The binder covered a mostly helical surface of a bacterial GatB/YqeY domain-containing protein, where exposed nonpolar side chains lay among acidic and basic ones. It was a 90-residue miniprotein that met this surface with its first and second helices. All structures, and every rise or fall in binding, came from computation and were not checked by measurement.

Target sequence: MTLRERIEIDFKAAFKSSDKARLSSLRLIKAAFKNREIEKREELSDDEVIEVLSTLAKQQKESIVEFRKGGRTDLVLKEEAELGVIKEYLPEELPEEEIDRMINECISEVSASSISDMGRIMKVLMPRIKGRADGKVVNAKVRKILQDKERS

Starting binder sequence: SERRREIREEIREIRADMRDILKEFEAYYQFYLDAQRSLEAARAAGDDDDEDAEELAERLERLASVLARKLPYFNILYEILYELLSQLEQ

Backbone model:
Amino acid sequence: MTLRERIEIDFKAAFKSSDKARLSSLRLIKAAFKNREIEKREELSDDEVIEVLSTLAKQQKESIVEFRKGGRTDLVLKEEAELGVIKEYLPEELPEEEIDRMINECISEVSASSISDMGRIMKVLMPRIKGRADGKVVNAKVRKILQDKERS
Amino acid sequence: SERRREIREEIREIRADMRDILKEFEAYYQFYLDAQRSLEAARAAGDDDDEDAEELAERLERLASVLARKLPYFNILYEILYELLSQLEQ
């Protein structure tokens, strides 16, 4: 069963149970997938579904910070509820130690020694961490490790 | 009929979702107006801190980016709403 099939089943279940908050959150998720398919003009793979959900979760976290600073508790609660539903479909986030371990494993696998190897590392690493870590944070970690290796 | 009742309920839910998105747009616009007034007041008083103005601009940019990504979602909800209203007229 694909992730989208699971989301569709959950949407129908929420509709039958009249769970309005959950329906609203799932409708947002389904619309995000539709927008991505329109841009792409193809159906989304499960990897692409996870990418859309990860991006949406990141955006929701950023909104929560801004609405909280602006005193809009009503919008914060709405965004937090939506974030909670989105996370149900994402893999569990990796602890920082696990991310560091995976980075070092990938560096060893491709025999990387310098910043010029960044692309080769990320090509192997990104599929492994998709949906479980922020790609921008991981990129920064890899860059730092490679810089340290160059200085050794 | 049961189907028509389900359609009317879905219409109400979609309208609520659209209203929530509009509330987010309204909140951004108020933050933007408040920020503009605060920056102008600080500049007029000679108390302007360039770092504070830059930080505020970055906040507004982040929020605008989030809201801009919700616009396609609003349009999709509108299309669904239109289709449902058409079904009620059959």

Each variant was built from the parent sequence, meaning the best design up to that point, and compared with it. Replacements always refer to the binder.

With V66I, in the second helix, predicted affinity rose. The valine had only grazed target Q59, E62 and S63, and the isoleucine similarly brushed E62, S63 and E66, while binder D20 lost a salt bridge to target K78. The larger side chain may have filled the space between the helices better, though such light contacts did not establish a cause. This variant became the parent sequence.

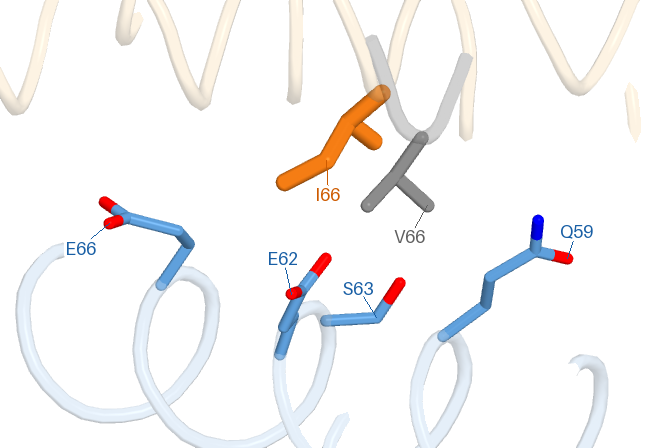
V66I beside target Q59, E62, S63 and E66, with the old side chain gray, the new one orange and target residues blue. Each close-up shows one of several predicted models, with close polar atoms joined by dashes; the text counts only contacts that most of the models share.

K70Y, P72A and Y73S together left predicted affinity about level. In the second helix, Y70 replaced a salt bridge to target E79 with a hydrogen bond, and A72 made a backbone hydrogen bond to target N35. S73 gave up the tyrosine's packing against target R27, L28 and A31. Gains and losses may have cancelled, and the parent sequence was kept.

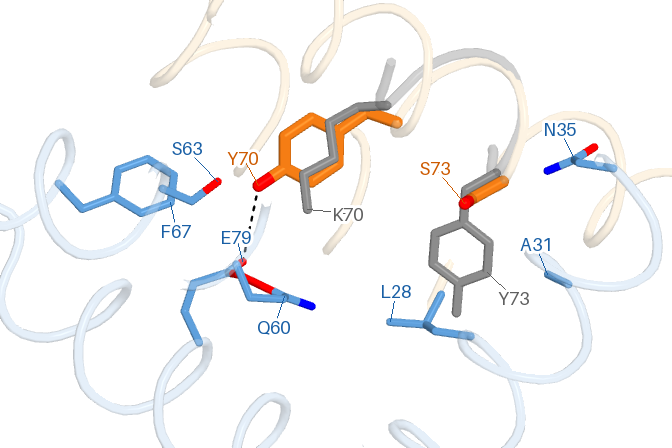
Y73S and K70Y with target L28, A31, N35, Q60, S63, F67 and E79.

The predicted effect of F31L, R62K and Y73F was also neutral. In the first helix, L31 kept contact with target E66 but no longer reached F67, G70 or R72, and in the second, K62 lost the salt bridge to target E66. F73 preserved the ring's packing without the hydrogen bond to the backbone of target L28, suggesting that the hydroxyl was dispensable. None was carried forward.

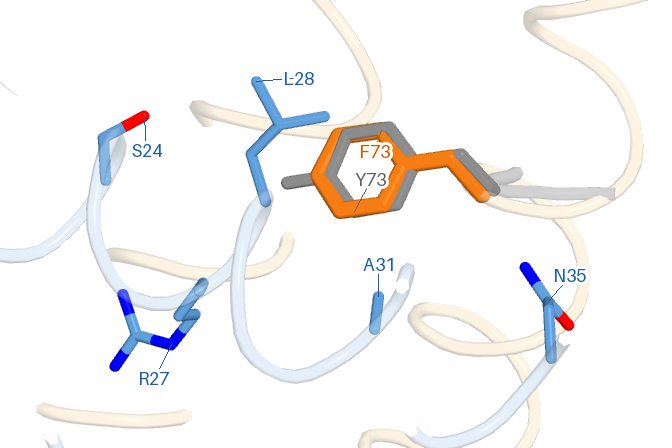
Y73F among target S24, R27, L28, A31 and N35.

Predicted affinity fell for D17N, F31A and R69Q, and the variant was dropped. Binder N17, in the first helix, still hydrogen-bonded to target S24 but lacked the salt bridge to R27. A31 was too short to cover the target's F67 patch, and Q69, in the second helix, lost the salt bridge to target E62. Any of these losses could have contributed.

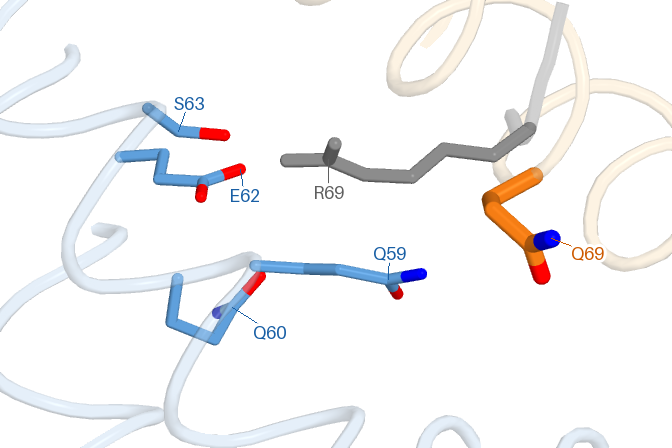
R69Q near target Q59, Q60, E62 and S63.

R59M alone had a strongly negative predicted effect and was discarded. The arginine, in the second helix, had lain against target E66 and paired with its charge, despite the nearby positive K69. Methionine made only a glancing contact, and binder L63 and Y73 lost packing with target E66 and R27, respectively. In this parent sequence, the polar contact may have helped seat the whole helix.

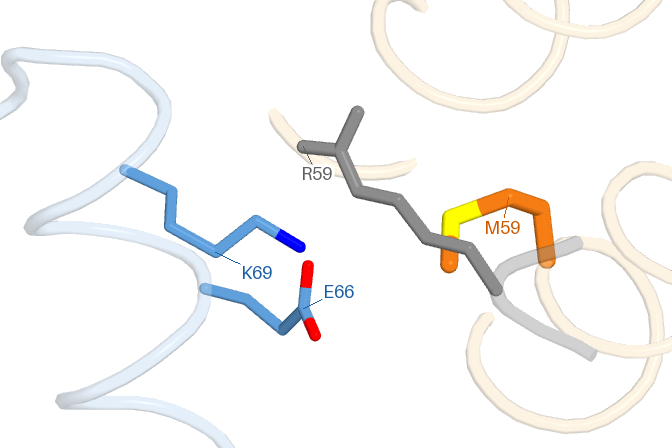
R59M next to target E66 and K69.

Combining E13K, D17Y and D20K in the first helix made predicted affinity fall steeply, with no reliable bound arrangement. Binder E13 and D17 had both formed salt bridges with target R27, and D20 had rested against target K78. Replacing these acids with lysines and a bulky ring probably set the helix against a basic surface, although no replacement was isolated. The parent sequence stood.

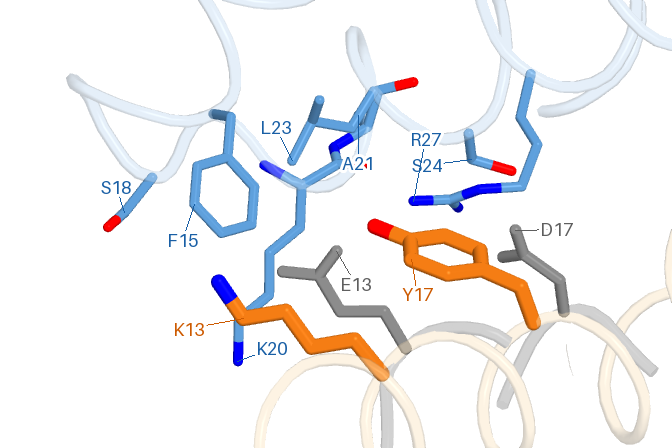
D17Y and E13K, with the variant overlaid on the earlier pose, near target F15, S18, K20, A21, L23, S24 and R27.

For I14L, Q30D and R59H, the predicted effect was positive. Binder L14 lay against target R27 as the isoleucine had, and position 30 had no persistent target contact before or after. H59 hydrogen-bonded to target E66 and packed against both E66 and K69, plausibly keeping a polar partner for the acid while easing repulsion from the lysine. Binder E10, E13 and Y28 also gained packing with target F15, L23 and L75, respectively. The credit could not be divided, and all three replacements entered the parent sequence.

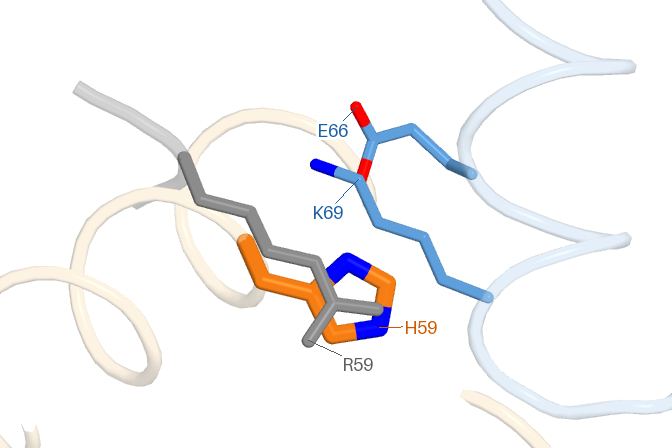
R59H alongside target E66 and K69.

Predicted affinity rose again with P72N, which was carried forward. The proline had scarcely met target N35, whereas asparagine hydrogen-bonded to it, and binder I80 gained packing against target K34 as binder E79 lost its salt bridge there. Both the new hydrogen bond and the removal of a proline from the second helix could have helped.

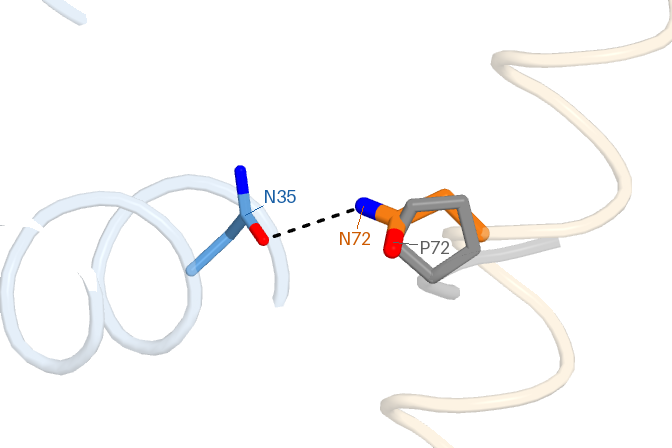
P72N facing target N35.

I76V, a turn farther along, produced no clear change in predicted affinity. The isoleucine had touched target A31, K34 and N35, while valine reached only A31, and the hydrogen bond from binder N72 disappeared. That hydrogen bond was therefore unlikely to be the whole explanation for the preceding gain. Isoleucine was retained.

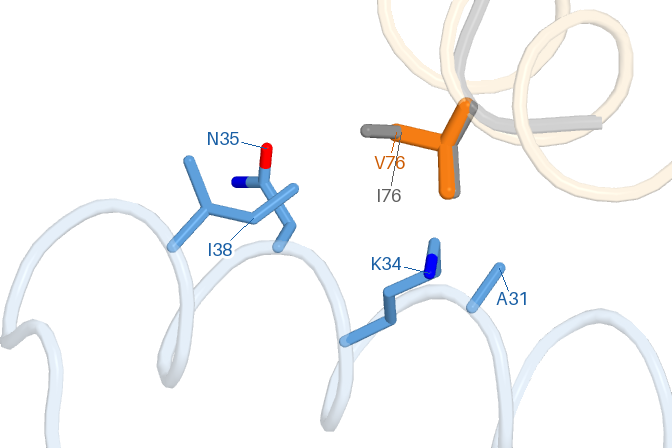
I76V with target A31, K34, N35 and I38.

A large fall in predicted affinity followed I66K, K70N and E83G, all in the second helix. Binder K66 hydrogen-bonded to target S63 in place of the isoleucine's packing against S63 and E66. N70 lost both the contact with target F67 and the salt bridge to E79, and G83 lost the salt bridge to target K34. The binder shifted on the target, perhaps because several supports went at once, and the variant was set aside.

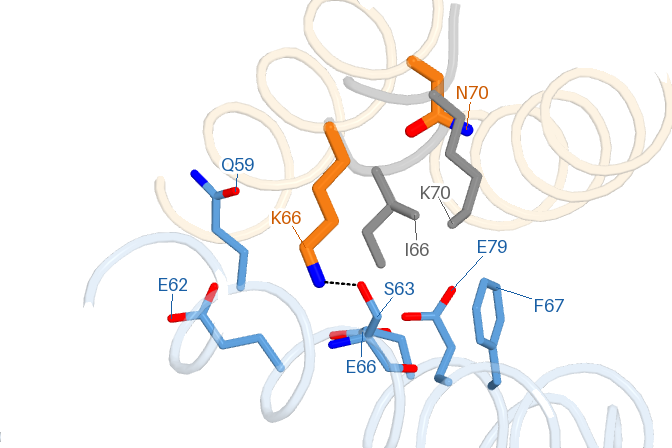
I66K and K70N near target Q59, E62, S63, E66, F67 and E79.

D20Q had a negative predicted effect and was not kept. The aspartate had no lasting target contact in this parent sequence, and glutamine added packing against target K78. However, binder H59 lost packing with target E66 and K69, as did binder I76 with target K34. Removing negative charge near a basic region may have mattered, but the local contacts did not explain the fall.

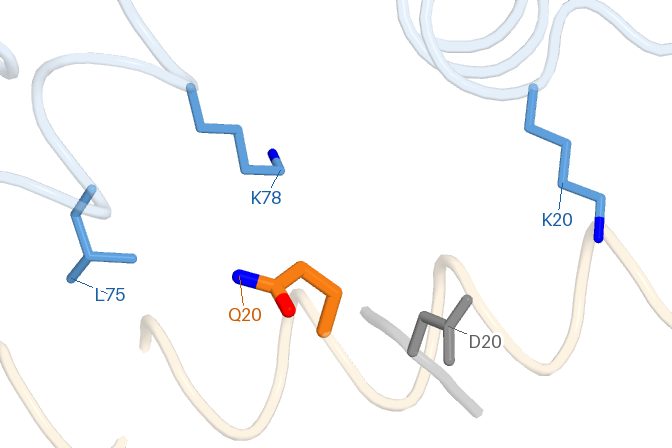
D20Q with target K20, L75 and K78.

Predicted affinity held roughly steady with K70R. The lysine had lain against target F67 and paired with E79, while arginine paired with target E82 instead. Either neighboring acid apparently could serve a long basic side chain, and lysine stayed.

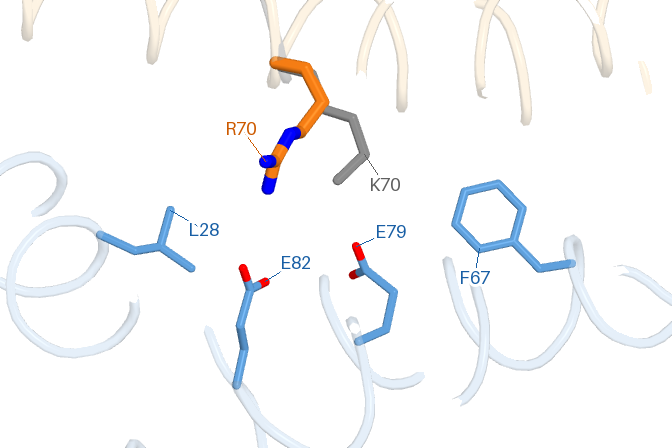
K70R among target L28, F67, E79 and E82.

On its own, D17N had little predicted effect and was not adopted. Asparagine kept the hydrogen bond to target S24 and exchanged the salt bridge to R27 for a hydrogen bond. This pointed toward F31A or R69Q as the source of the earlier three-replacement loss, though the parent sequence had changed since then.

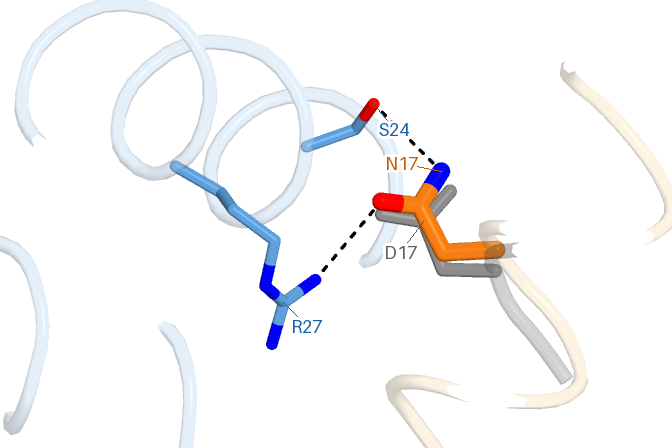
D17N beside target S24 and R27.

E13S, F31L and H59M together also left predicted affinity essentially unchanged, and the parent sequence remained. Binder S13 hydrogen-bonded to target R27 but gave up the salt bridge and the packing with F15 and L23. L31 still covered target F67 and G70, while M59 merely brushed target E66. Methionine had been very costly at 59 before, so its effect seemed to depend on the surrounding sequence, in a way the contacts left unexplained.

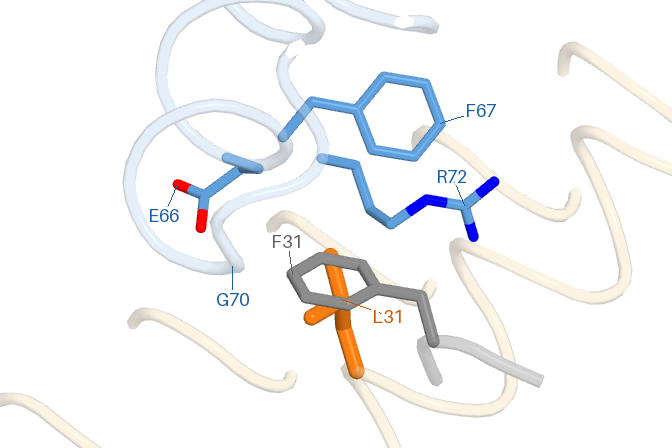
F31L with target E66, F67, G70 and R72.

Under H59E, R69N and Y73W, predicted affinity fell sharply, and no dependable binding pose emerged. Binder E59 put an acid where histidine had hydrogen-bonded to target E66, and N69 removed the charge that had paired with target E62. Tryptophan may also have crowded the tyrosine's site at target L28 and A31. These possible causes could not be separated, and the variant was dropped.

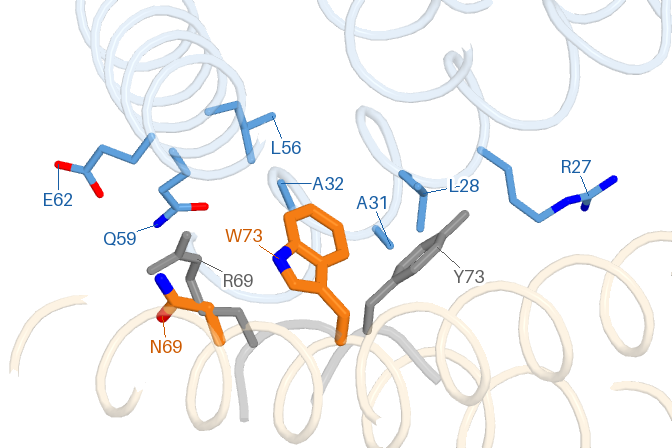
Y73W and R69N near target R27, L28, A31, A32, L56, Q59 and E62.

The predicted effect of D47G was negligible. Neither side chain in this binder loop held a contact with the target, consistent with a position outside the interface. Aspartate was left in place.

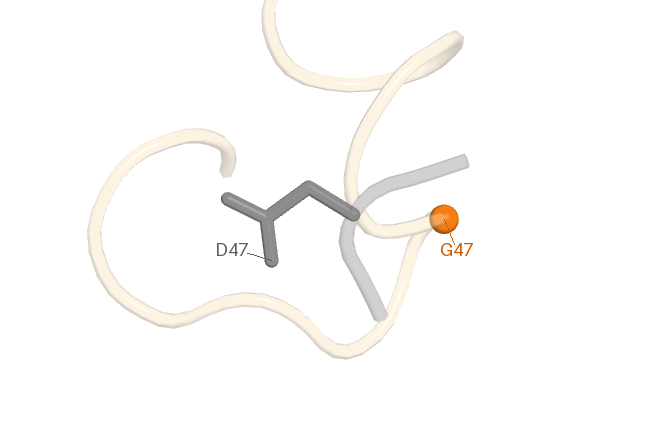
D47G, with the old binder overlaid on the new pose and no target residue near enough to draw.

E10F made no appreciable difference to predicted affinity and was not taken up. Glutamate and phenylalanine both rested against target F15, so an aromatic ring near the start of the first helix apparently added little.

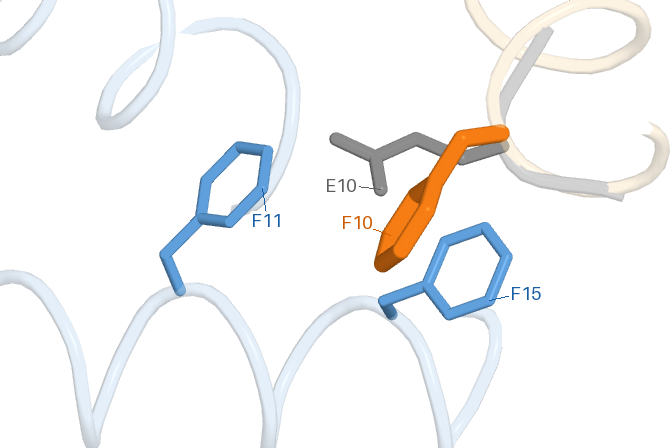
E10F next to target F11 and F15.

The best design overall was the P72N variant, which also carried I14L, Q30D, R59H and V66I. Its predicted affinity was far above that of the starting binder, and its interface was modelled with confidence.

Final binder sequence: SERRREIREEIRELRADMRDILKEFEAYYDFYLDAQRSLEAARAAGDDDDEDAEELAEHLERLASILARKLNYFNILYEILYELLSQLEQ

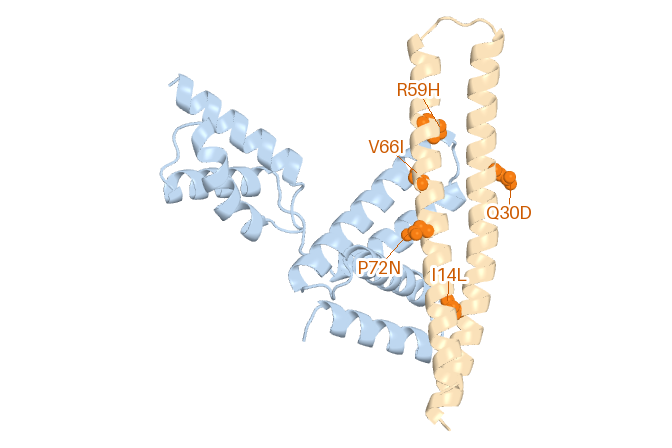
The whole final complex, with the target pale blue, the binder pale orange and side chains that differ from the start as orange spheres.

The predictions favored a binder that covered the target's nonpolar patches and complemented the charges around them. Binder Y28, F31 and L63 covered target F67, with leucine tolerated at 31, while binder Y73 and I76 covered the L28 and A31 region, with phenylalanine and valine tolerated, respectively. Isoleucine was preferred to valine at binder 66, and asparagine to proline at 72, opposite target N35. Binder positions 13 and 17 suited acids or small polar partners for target R27, and aspartate was preferred at 20. Along the target's acidic stretch, the favored arrangement had histidine at binder 59 and arginine at 62 facing E66, arginine at 69 facing E62, and lysine or arginine at 70 facing E79 or E82.

The predictions argued against glutamine at binder 20 and for caution with methionine at 59. On the evidence of combined replacements only, they also disfavored lysines facing the target's R27 and K78, an acid facing its E66, alanine at binder 31, lysine at 66, tryptophan at 73, and stripping several salt bridges at once.